The target is a DUF2019 domain-containing protein from Hyphomicrobiales.

Target sequence: MTRTKLASMSVPQLVELFTAIGLNQYTARMGDDIAKYNRLFDEMTLVVGELQRRAGDQRSALIKLYDHPNIQVRLAAAKKTLALAPSQARQLIEAVAGSGQPVYAGDAGMCLWALDQGIFKPA

Starting nanobody, numbered sequentially along the chain: QVQLVESGGGLVQPGGSLRLSCAASGFTSIVYIMGWFRQDPGKEREFVAALIASDNELAYADSVKGRFTISRDNAKNTLYLQMNNPKPEDTAVYYCARFTRPPGSYTGPPEEYWGQGTQVTVSS

Here is the predicted structure of the unmutated complex.
Amino acid sequence: MTRTKLASMSVPQLVELFTAIGLNQYTARMGDDIAKYNRLFDEMTLVVGELQRRAGDQRSALIKLYDHPNIQVRLAAAKKTLALAPSQARQLIEAVAGSGQPVYAGDAGMCLWALDQGIFKPA
Amino acid sequence: QVQLVESGGGLVQPGGSLRLSCAASGFTSIVYIMGWFRQDPGKEREFVAALIASDNELAYADSVKGRFTISRDNAKNTLYLQMNNPKPEDTAVYYCARFTRPPGSYTGPPEEYWGQGTQVTVSS
């Protein structure tokens, strides 16, 4: 994945790519493939960075993913939009933390703790 | 038994550089966050930088952004803090920390593990 390729994509295409990466992260996480999960996170970071550099900060296009059926896609979208939609994103992260879903409840709970400690500062 | 051992502290001139290391061993709980904190005598411990272990997300205190870089070497189970262009106000004891949960634990405060600290002194 290259920045030149990302720069040529439309916002809807970048949202589709974000979603595909999140689905692959779900599979990697459930299969305990930490190396693949981390590589996919790096790719997602590039996609989010391209959305952010677009005029008007197009990360807002990820907010529609709060209703996605996959928990990894929802959680990733919420984490990446905390600076833009802090109340809505936090509510989603809280719902995941309280869901009892193994793995994801833990990730969401630690995200909330890190936010409250000032360790994680969304930008 | 769990250990975090910091190294690499010392005296540095303003505008120079220093790299801190934190070697970890004996962890059996899930590590969620690895970080660096610092403390002057008589003051509260201050956040410097952190890495979210599951996804490599990085966080920095505003006072160190652009100057310090956190990184890790998973093969060596070691966390690093690269300190570029240090200032006299960066003088402190630097601690590495890990924030963990036992398997199956999803709520409440994490377990906290701290190193013994390494002194960094930036000459004035």

All structures and binding outcomes here are computed predictions, and none has been measured.

## Mutant 1

The substitutions are p.Ser54Gly in CDR2 and p.Tyr106Ala in CDR3; predicted binding matches that of the incumbent, the best design so far, which stays. The binder's Tyr106 lies against target Pro102, Ala105 and Gly106, whereas alanine meets Ala97 and Ala105 in a shifted pose. Position 54 only grazes the target either way. Binder Tyr32 loses contacts while Ile30, Asp55 and Arg101 gain some, so the changes may cancel.

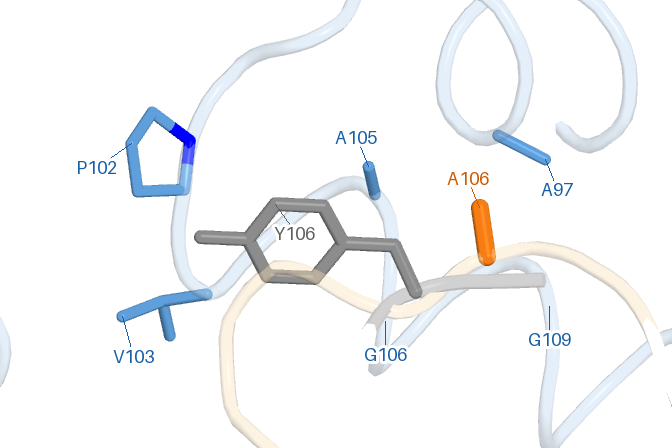
Close-up of p.Tyr106Ala with target Ala97, Pro102, Ala105 and Gly106; the old side chain is gray, the new one orange and the target blue. Here and below, any dashes link polar atoms that lie close in one sampled model; the text counts only contacts that most of the models share.

## Mutant 2

This mutant, p.Asp55Tyr in CDR2 with p.Pro110Ser in CDR3, is predicted to bind far less tightly than the incumbent, and no reliable pose emerges. Binder Asp55 normally touches target Phe41 and forms a salt bridge with Lys79, which tyrosine cannot make. Binder Pro110 rests on target Met110 and Trp113, a hydrophobic surface less suited to serine. Either loss could be responsible.

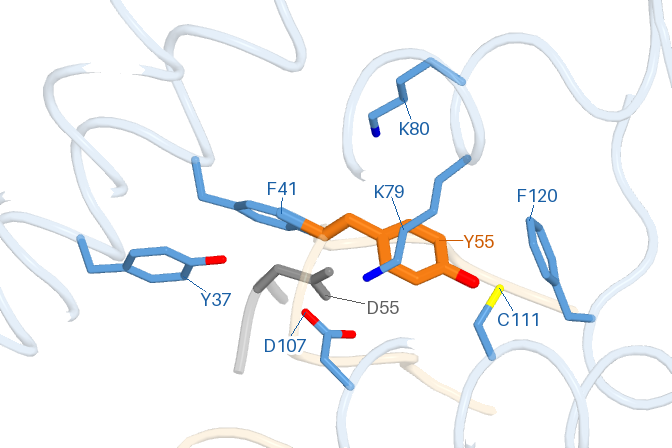
Close-up of p.Asp55Tyr with target Tyr37, Phe41 and Lys79.

## Mutant 3

With p.Ser54Arg, p.Tyr106Phe and p.Pro110Val in place, computed binding is about the same, and the incumbent stays. Arg54 reaches target Arg29 and Asp107 more fully than serine, adding a backbone hydrogen bond with Arg29, but the neighboring positive charges may offset the gain. Phe106 keeps the contacts with target Ala105 and Gly106, and Val110 those with Met110 and Trp113, so these nonpolar replacements appear tolerable.

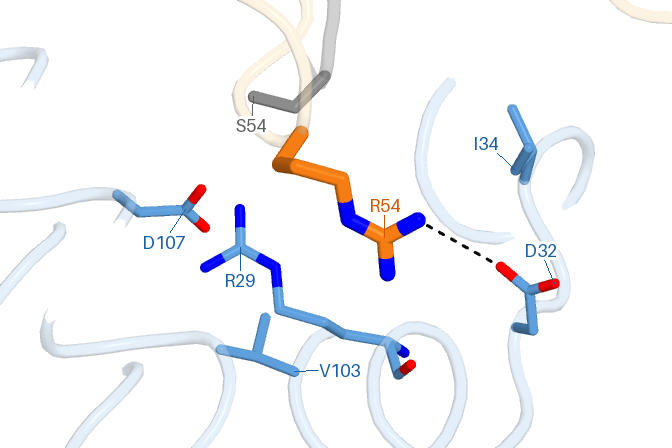
Close-up of p.Ser54Arg with target Arg29, Val103 and Asp107.

## Mutant 4

For p.Tyr32Leu in CDR1 with p.Phe99Leu in CDR3, predicted binding falls far below the incumbent's, with no trustworthy pose. Binder Tyr32 ordinarily covers target Gly106, Asp107 and Met110, and Phe99 meets Trp113 on the same helix. Leucine is hydrophobic but lacks a flat ring, so shape may matter at one or both sites.

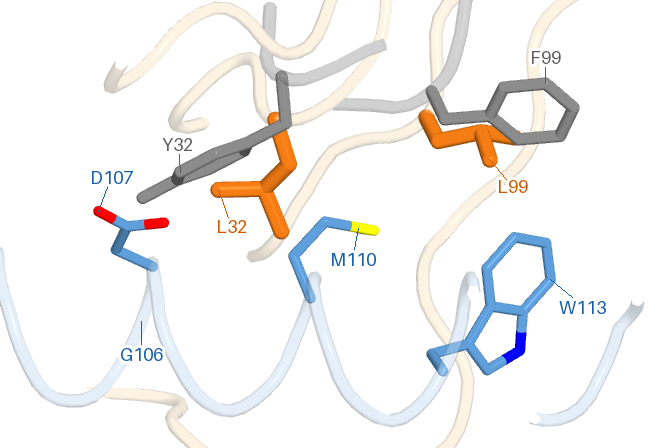
Close-up of p.Tyr32Leu and p.Phe99Leu with target Gly106, Asp107, Met110 and Trp113.

## Mutant 5

The CDR2 mutant carrying p.Ala53Val, p.Asp55Thr and p.Asn56Phe is expected to bind less tightly than the incumbent. Position 53 has no lasting target contact before or after. Phe56 settles against target Asn38, which asparagine only brushes. Thr55 still touches target Phe41 but gives up the salt bridge to Lys79, the likeliest cost among the three substitutions.

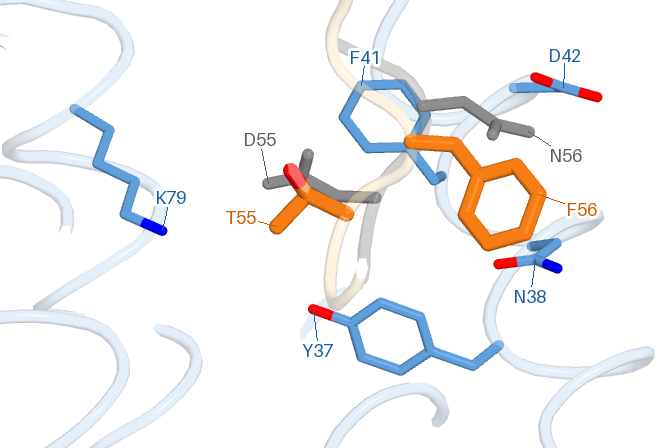
Close-up of p.Asp55Thr and p.Asn56Phe with target Asn38, Phe41 and Lys79.

## Mutant 6

With p.Tyr32His and p.Tyr106His, predicted binding is stronger, and this mutant becomes the incumbent. His106 trades the tyrosine's contacts for target Ala97 and Gly98, hydrogen bonding to the Ala97 backbone. His32 largely withdraws from the target helix, only skimming Met110. As the pose shifts, binder Val31 reaches target Met110 and Asn56 hydrogen bonds to Asp42. The gain may come from the new histidine bond or from this wider resettling.

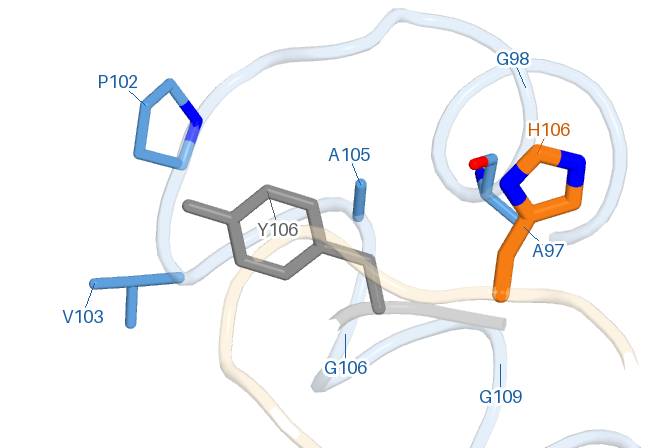
Close-up of p.Tyr106His with target Ala97, Gly98, Ala105 and Gly106.

## Mutant 7

Combining p.Ser54Glu, p.Phe99Val and p.Thr100His gives far weaker predicted binding than the incumbent and no dependable pose. In the incumbent, Ser54 hydrogen bonds with target Tyr37 and Asp107, so glutamate would bring negative charge near an aspartate. Valine removes the ring that meets target Trp113, while binder Thr100 has only a marginal contact with Met110 to lose. The first two are the stronger suspects.

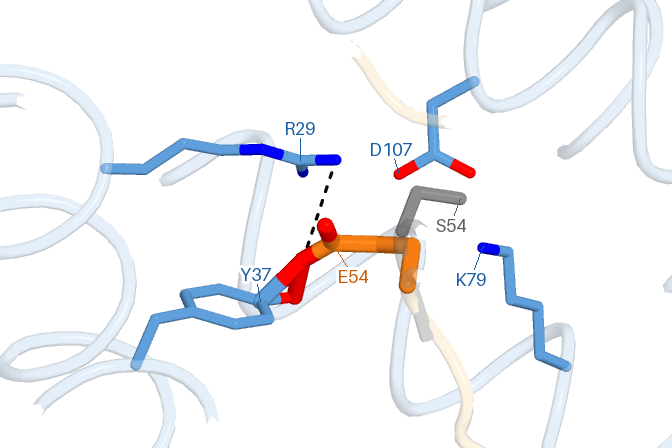
Close-up of p.Ser54Glu with target Arg29, Tyr37 and Asp107.

## Mutant 8

The CDR3 mutant p.Arg101Tyr with p.Pro103Ala is predicted to bind about as tightly as the incumbent, which stays. Tyrosine covers the same target residues as arginine: Gly106, Gly109 and Met110. Glycines leave a helix face open, which can suit a flat ring. Ala103 loses the proline's backbone hydrogen bonds with target Val103 and Gly106, and binder Asn56 lets go of Asp42. These losses are either cheap or offset by the tyrosine.

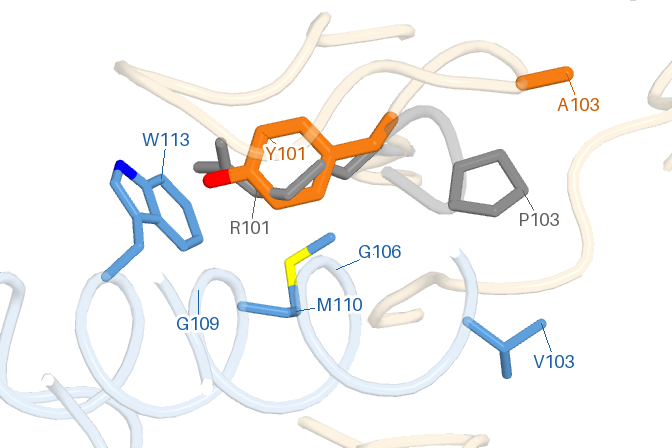
Close-up of p.Arg101Tyr and p.Pro103Ala with target Val103, Gly106, Gly109 and Met110.

## Mutant 9

With p.Asn56Gly and p.Arg101Tyr, modelled binding is weaker than the incumbent's. Tyr101 again preserves the arginine's contacts. Gly56 loses the hydrogen bond to target Asp42 and most of the contact with Phe41. Since mutant 8 also lacks that bond without an overall penalty, reduced packing or a more flexible CDR2 may be the better explanation.

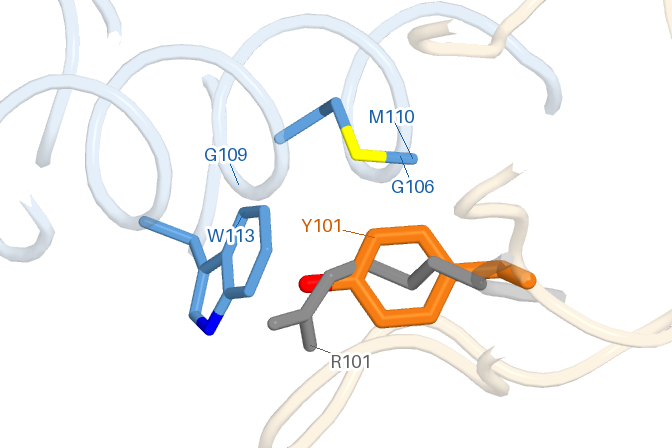
Close-up of p.Arg101Tyr with target Gly106, Gly109 and Met110.

## Mutant 10

For p.Asp55Trp with p.Pro110Ile, predicted binding is far weaker than the incumbent's, and the complex cannot be placed with confidence. Tryptophan removes the salt bridge to target Lys79 and adds much bulk beside Phe41. Isoleucine replaces the proline against target Met110 and Trp113. Because the similar valine appears tolerated there in mutant 3, suspicion falls mainly on binder position 55.

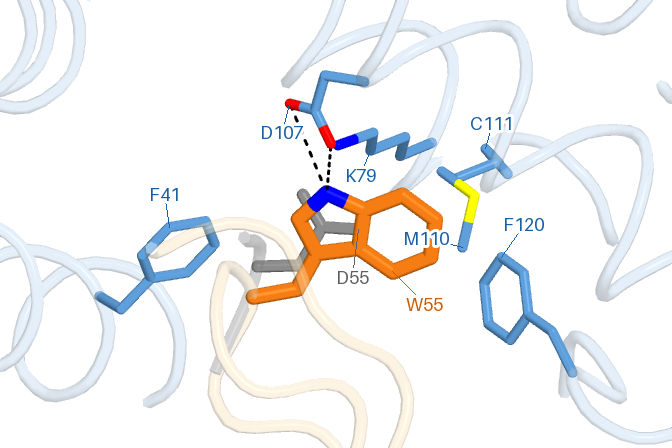
Close-up of p.Asp55Trp with target Phe41, Lys79 and Asp107.

## Mutant 11

The mutant with p.Ile30Ser, p.Thr100Glu and p.Arg101Tyr is predicted to bind more tightly and becomes the incumbent. Ser30, in CDR1, brushes target Ile34 where isoleucine has no stable contact. Glu100, like threonine, only skims target Met110, and Tyr101 keeps the arginine's footprint. Binder His106 gains target Ala105 while Val31 loses Met110. These modest changes do not explain the improvement, and mutants 8 and 9 give no reason to credit tyrosine alone.

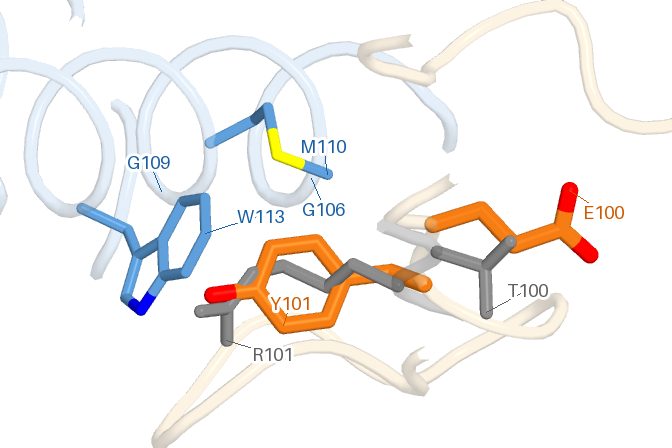
Close-up of p.Arg101Tyr and p.Thr100Glu with target Gly106, Gly109 and Met110.

## Mutant 12

With p.Phe99Asn, p.Tyr101Ser and p.His106Tyr, computed binding is far weaker than the incumbent's, and no credible pose is found. Small polar side chains replace the rings against target Trp113 and the Gly106, Gly109 and Met110 patch. The histidine that bonds to the target's Ala97 backbone goes too. As with leucine and valine at binder position 99, losing Phe99 accompanies a collapse, though always alongside other substitutions.

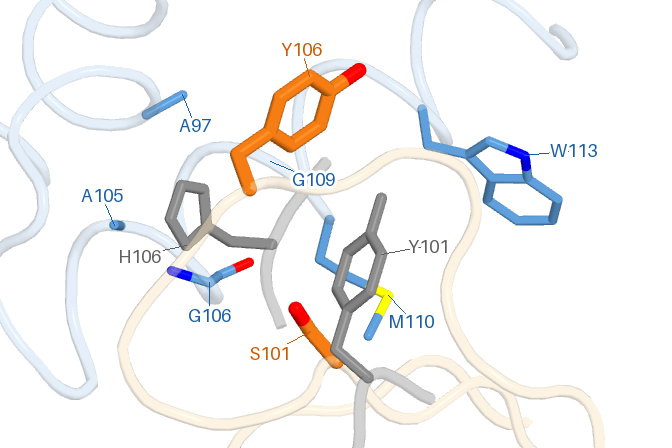
Close-up of p.His106Tyr and p.Tyr101Ser with target Ala97, Gly106, Gly109 and Met110.

## Mutant 13

Pairing p.Ser54Ala with p.Asp55Leu lowers predicted binding relative to the incumbent. Ala54 retains the backbone hydrogen bond with target Tyr37 but cannot reproduce the hydroxyl's bond to Asp107. Leu55 touches target Lys79, Asp107 and Cys111, but loses Phe41 and the salt bridge. Removing the aspartate also relieves a like-charge approach to Asp107, yet that relief and the new packing seem not to repay the losses.

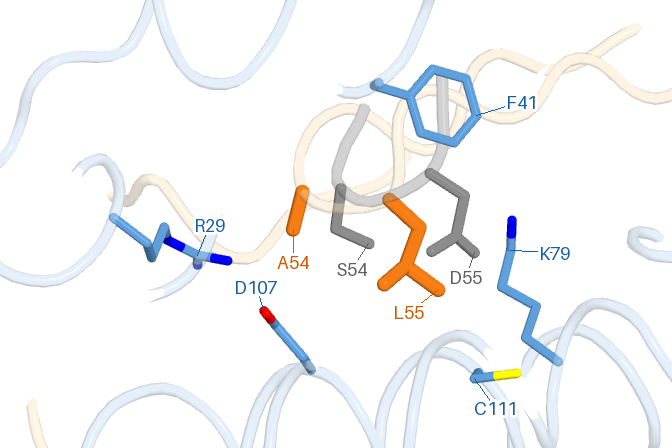
Close-up of p.Asp55Leu and p.Ser54Ala with target Phe41, Lys79, Asp107 and Cys111.

## Mutant 14

The p.Asn56Asp and p.Tyr101Asn mutant is expected to bind far less tightly than the incumbent. Asp56 still meets target Phe41, but a hydrogen bond with Asp42 gives way to two negative charges close together. Asn101 bonds to the target's Gly106 backbone and touches Met110, yet no longer covers Gly109. Repulsion and reduced coverage may both contribute.

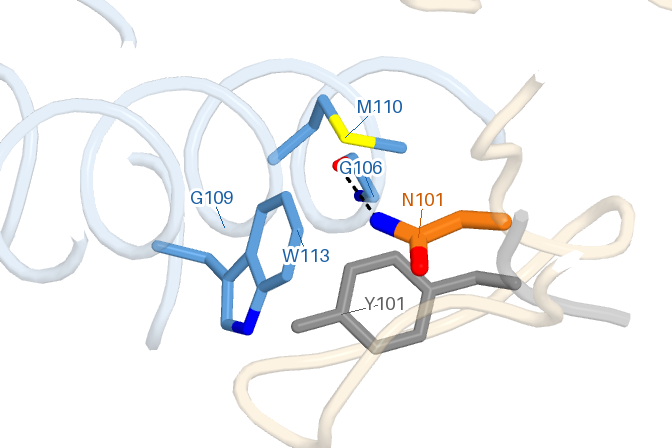
Close-up of p.Tyr101Asn with target Gly106, Gly109 and Met110.

## Mutant 15

With p.Asn56Met and p.His106Ile, predicted binding is weaker than the incumbent's. Met56 lies against target Asn38 and Phe41 without bonding to Asp42. Ile106 contacts target Ala97 and Ala105, but its side chain cannot hydrogen bond to the Ala97 backbone. Binder Ala59 also loses target Ile119, and Tyr101 loses Gly106. Nonpolar contact seems a poor substitute at one or both positions.

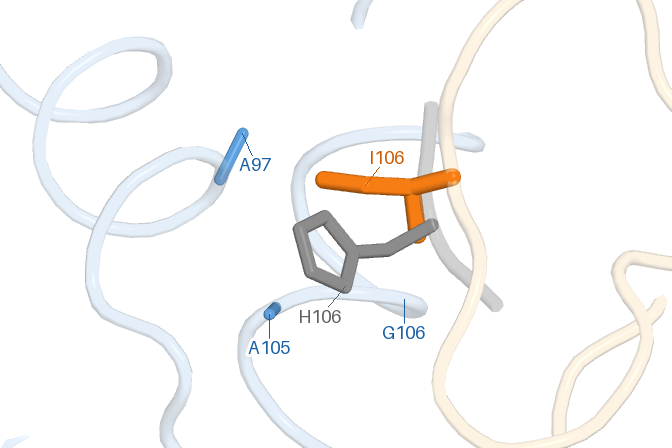
Close-up of p.His106Ile with target Ala97, Ala105 and Gly106.

## Mutant 16

For p.Ala53Gly with p.Ser54Ile, predicted binding is far stronger, and this mutant becomes the incumbent. Where serine makes polar contacts, Ile54 nestles among target Arg29, Tyr37, Val103, Tyr104 and Asp107, with a backbone hydrogen bond to Asp107. A branched hydrocarbon plausibly suits these rings and nonpolar surfaces. Gly53 only grazes the target, as alanine does, but may let the loop adjust. Binder Val31 gains target Val103 and Gly106, and Ile52 gains Ala114. Asn56 releases target Phe41 and Asp42, so those contacts are dispensable in this arrangement.

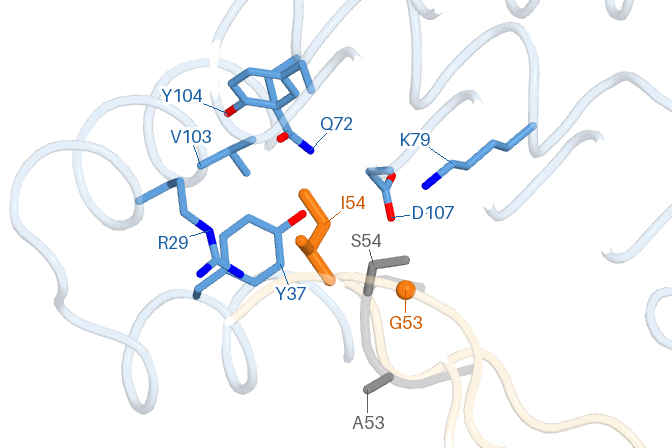
Close-up of p.Ser54Ile and p.Ala53Gly with target Arg29, Tyr37, Val103, Tyr104 and Asp107.

## Mutant 17

The mutant carrying p.Ile54Glu and p.Asn56Thr is predicted to bind far less tightly than the incumbent. Glu54 forms a salt bridge with target Arg29 but abandons the isoleucine's broad packing. Binder Val31 loses target Val103 and Asp107, and Ile52 loses Ala114. Position 56 stays marginal, so the likely lesson is that an ion pair cannot replace filling this site.

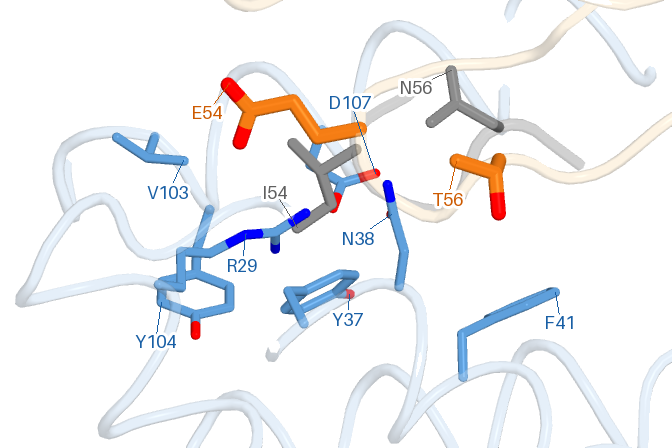
Close-up of p.Ile54Glu and p.Asn56Thr with target Arg29, Tyr37, Asn38 and Tyr104.

## Mutant 18

With p.Val31Ile and p.Ile54Ser, modelled binding is far weaker than the incumbent's. Ile31 keeps the valine's contacts and adds target Met110. Ser54 hydrogen bonds to target Arg29 and Asp107 but leaves Tyr37, Val103 and Tyr104. Gly53 is still present, which suggests that the gain in mutant 16 depends on Ile54, although a cost from Ile31 cannot be excluded.

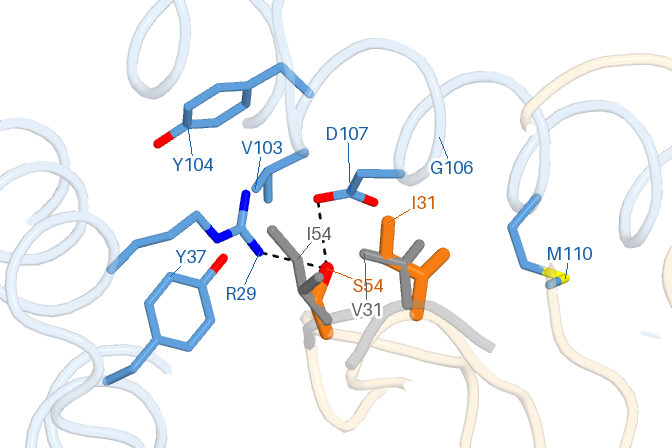
Close-up of p.Ile54Ser and p.Val31Ile with target Arg29, Tyr37, Val103 and Met110.

## What the target asks of a binder

The best design overall is mutant 16, which has a confidently modelled interface and far stronger predicted binding than the start. It carries p.Ile30Ser, p.Tyr32His, p.Ala53Gly, p.Ser54Ile, p.Thr100Glu, p.Arg101Tyr and p.Tyr106His.

Final sequence: QVQLVESGGGLVQPGGSLRLSCAASGFTSSVHIMGWFRQDPGKEREFVAALIGIDNELAYADSVKGRFTISRDNAKNTLYLQMNNPKPEDTAVYYCARFEYPPGSHTGPPEEYWGQGTQVTVSS

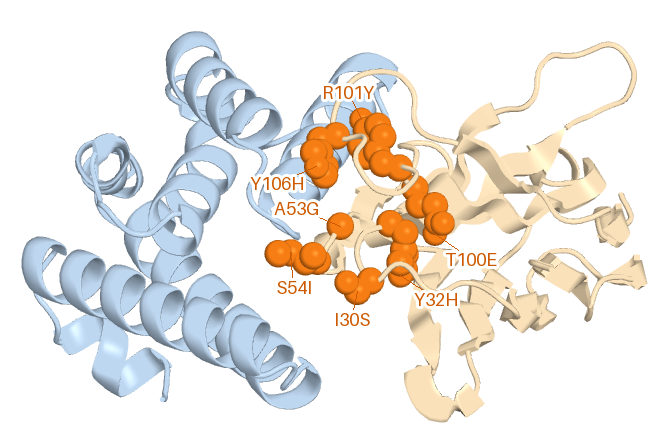
The whole final complex, with the target pale blue, the binder pale orange and side chains that differ from the start as orange spheres.

The predictions favor a branched hydrophobic side chain at binder position 54, among target Arg29, Tyr37, Val103 and Tyr104, with aspartate beside it at 55 to pair with Lys79. Along the target helix bearing Met110 and Trp113, they favor the binder's aromatic Phe99, a long or flat side chain such as Tyr101, and nonpolar Val31, Ile33 and Pro110. Histidine is favored at 106, although the final model shows it against target Ala105 and Gly106 without the Ala97 bond. Binder Phe47, Ile52 and Ala59 cover target Ile119, while Glu57 meets Phe120 and pairs with Lys80; these positions remain untested.

The predictions disfavor glutamate or a return to serine at binder position 54, uncharged replacements at 55, aspartate at 56 near target Asp42, loss of the ring at 99, and small polar residues at 101. Since every mutant combines substitutions, each single-position preference remains an inference.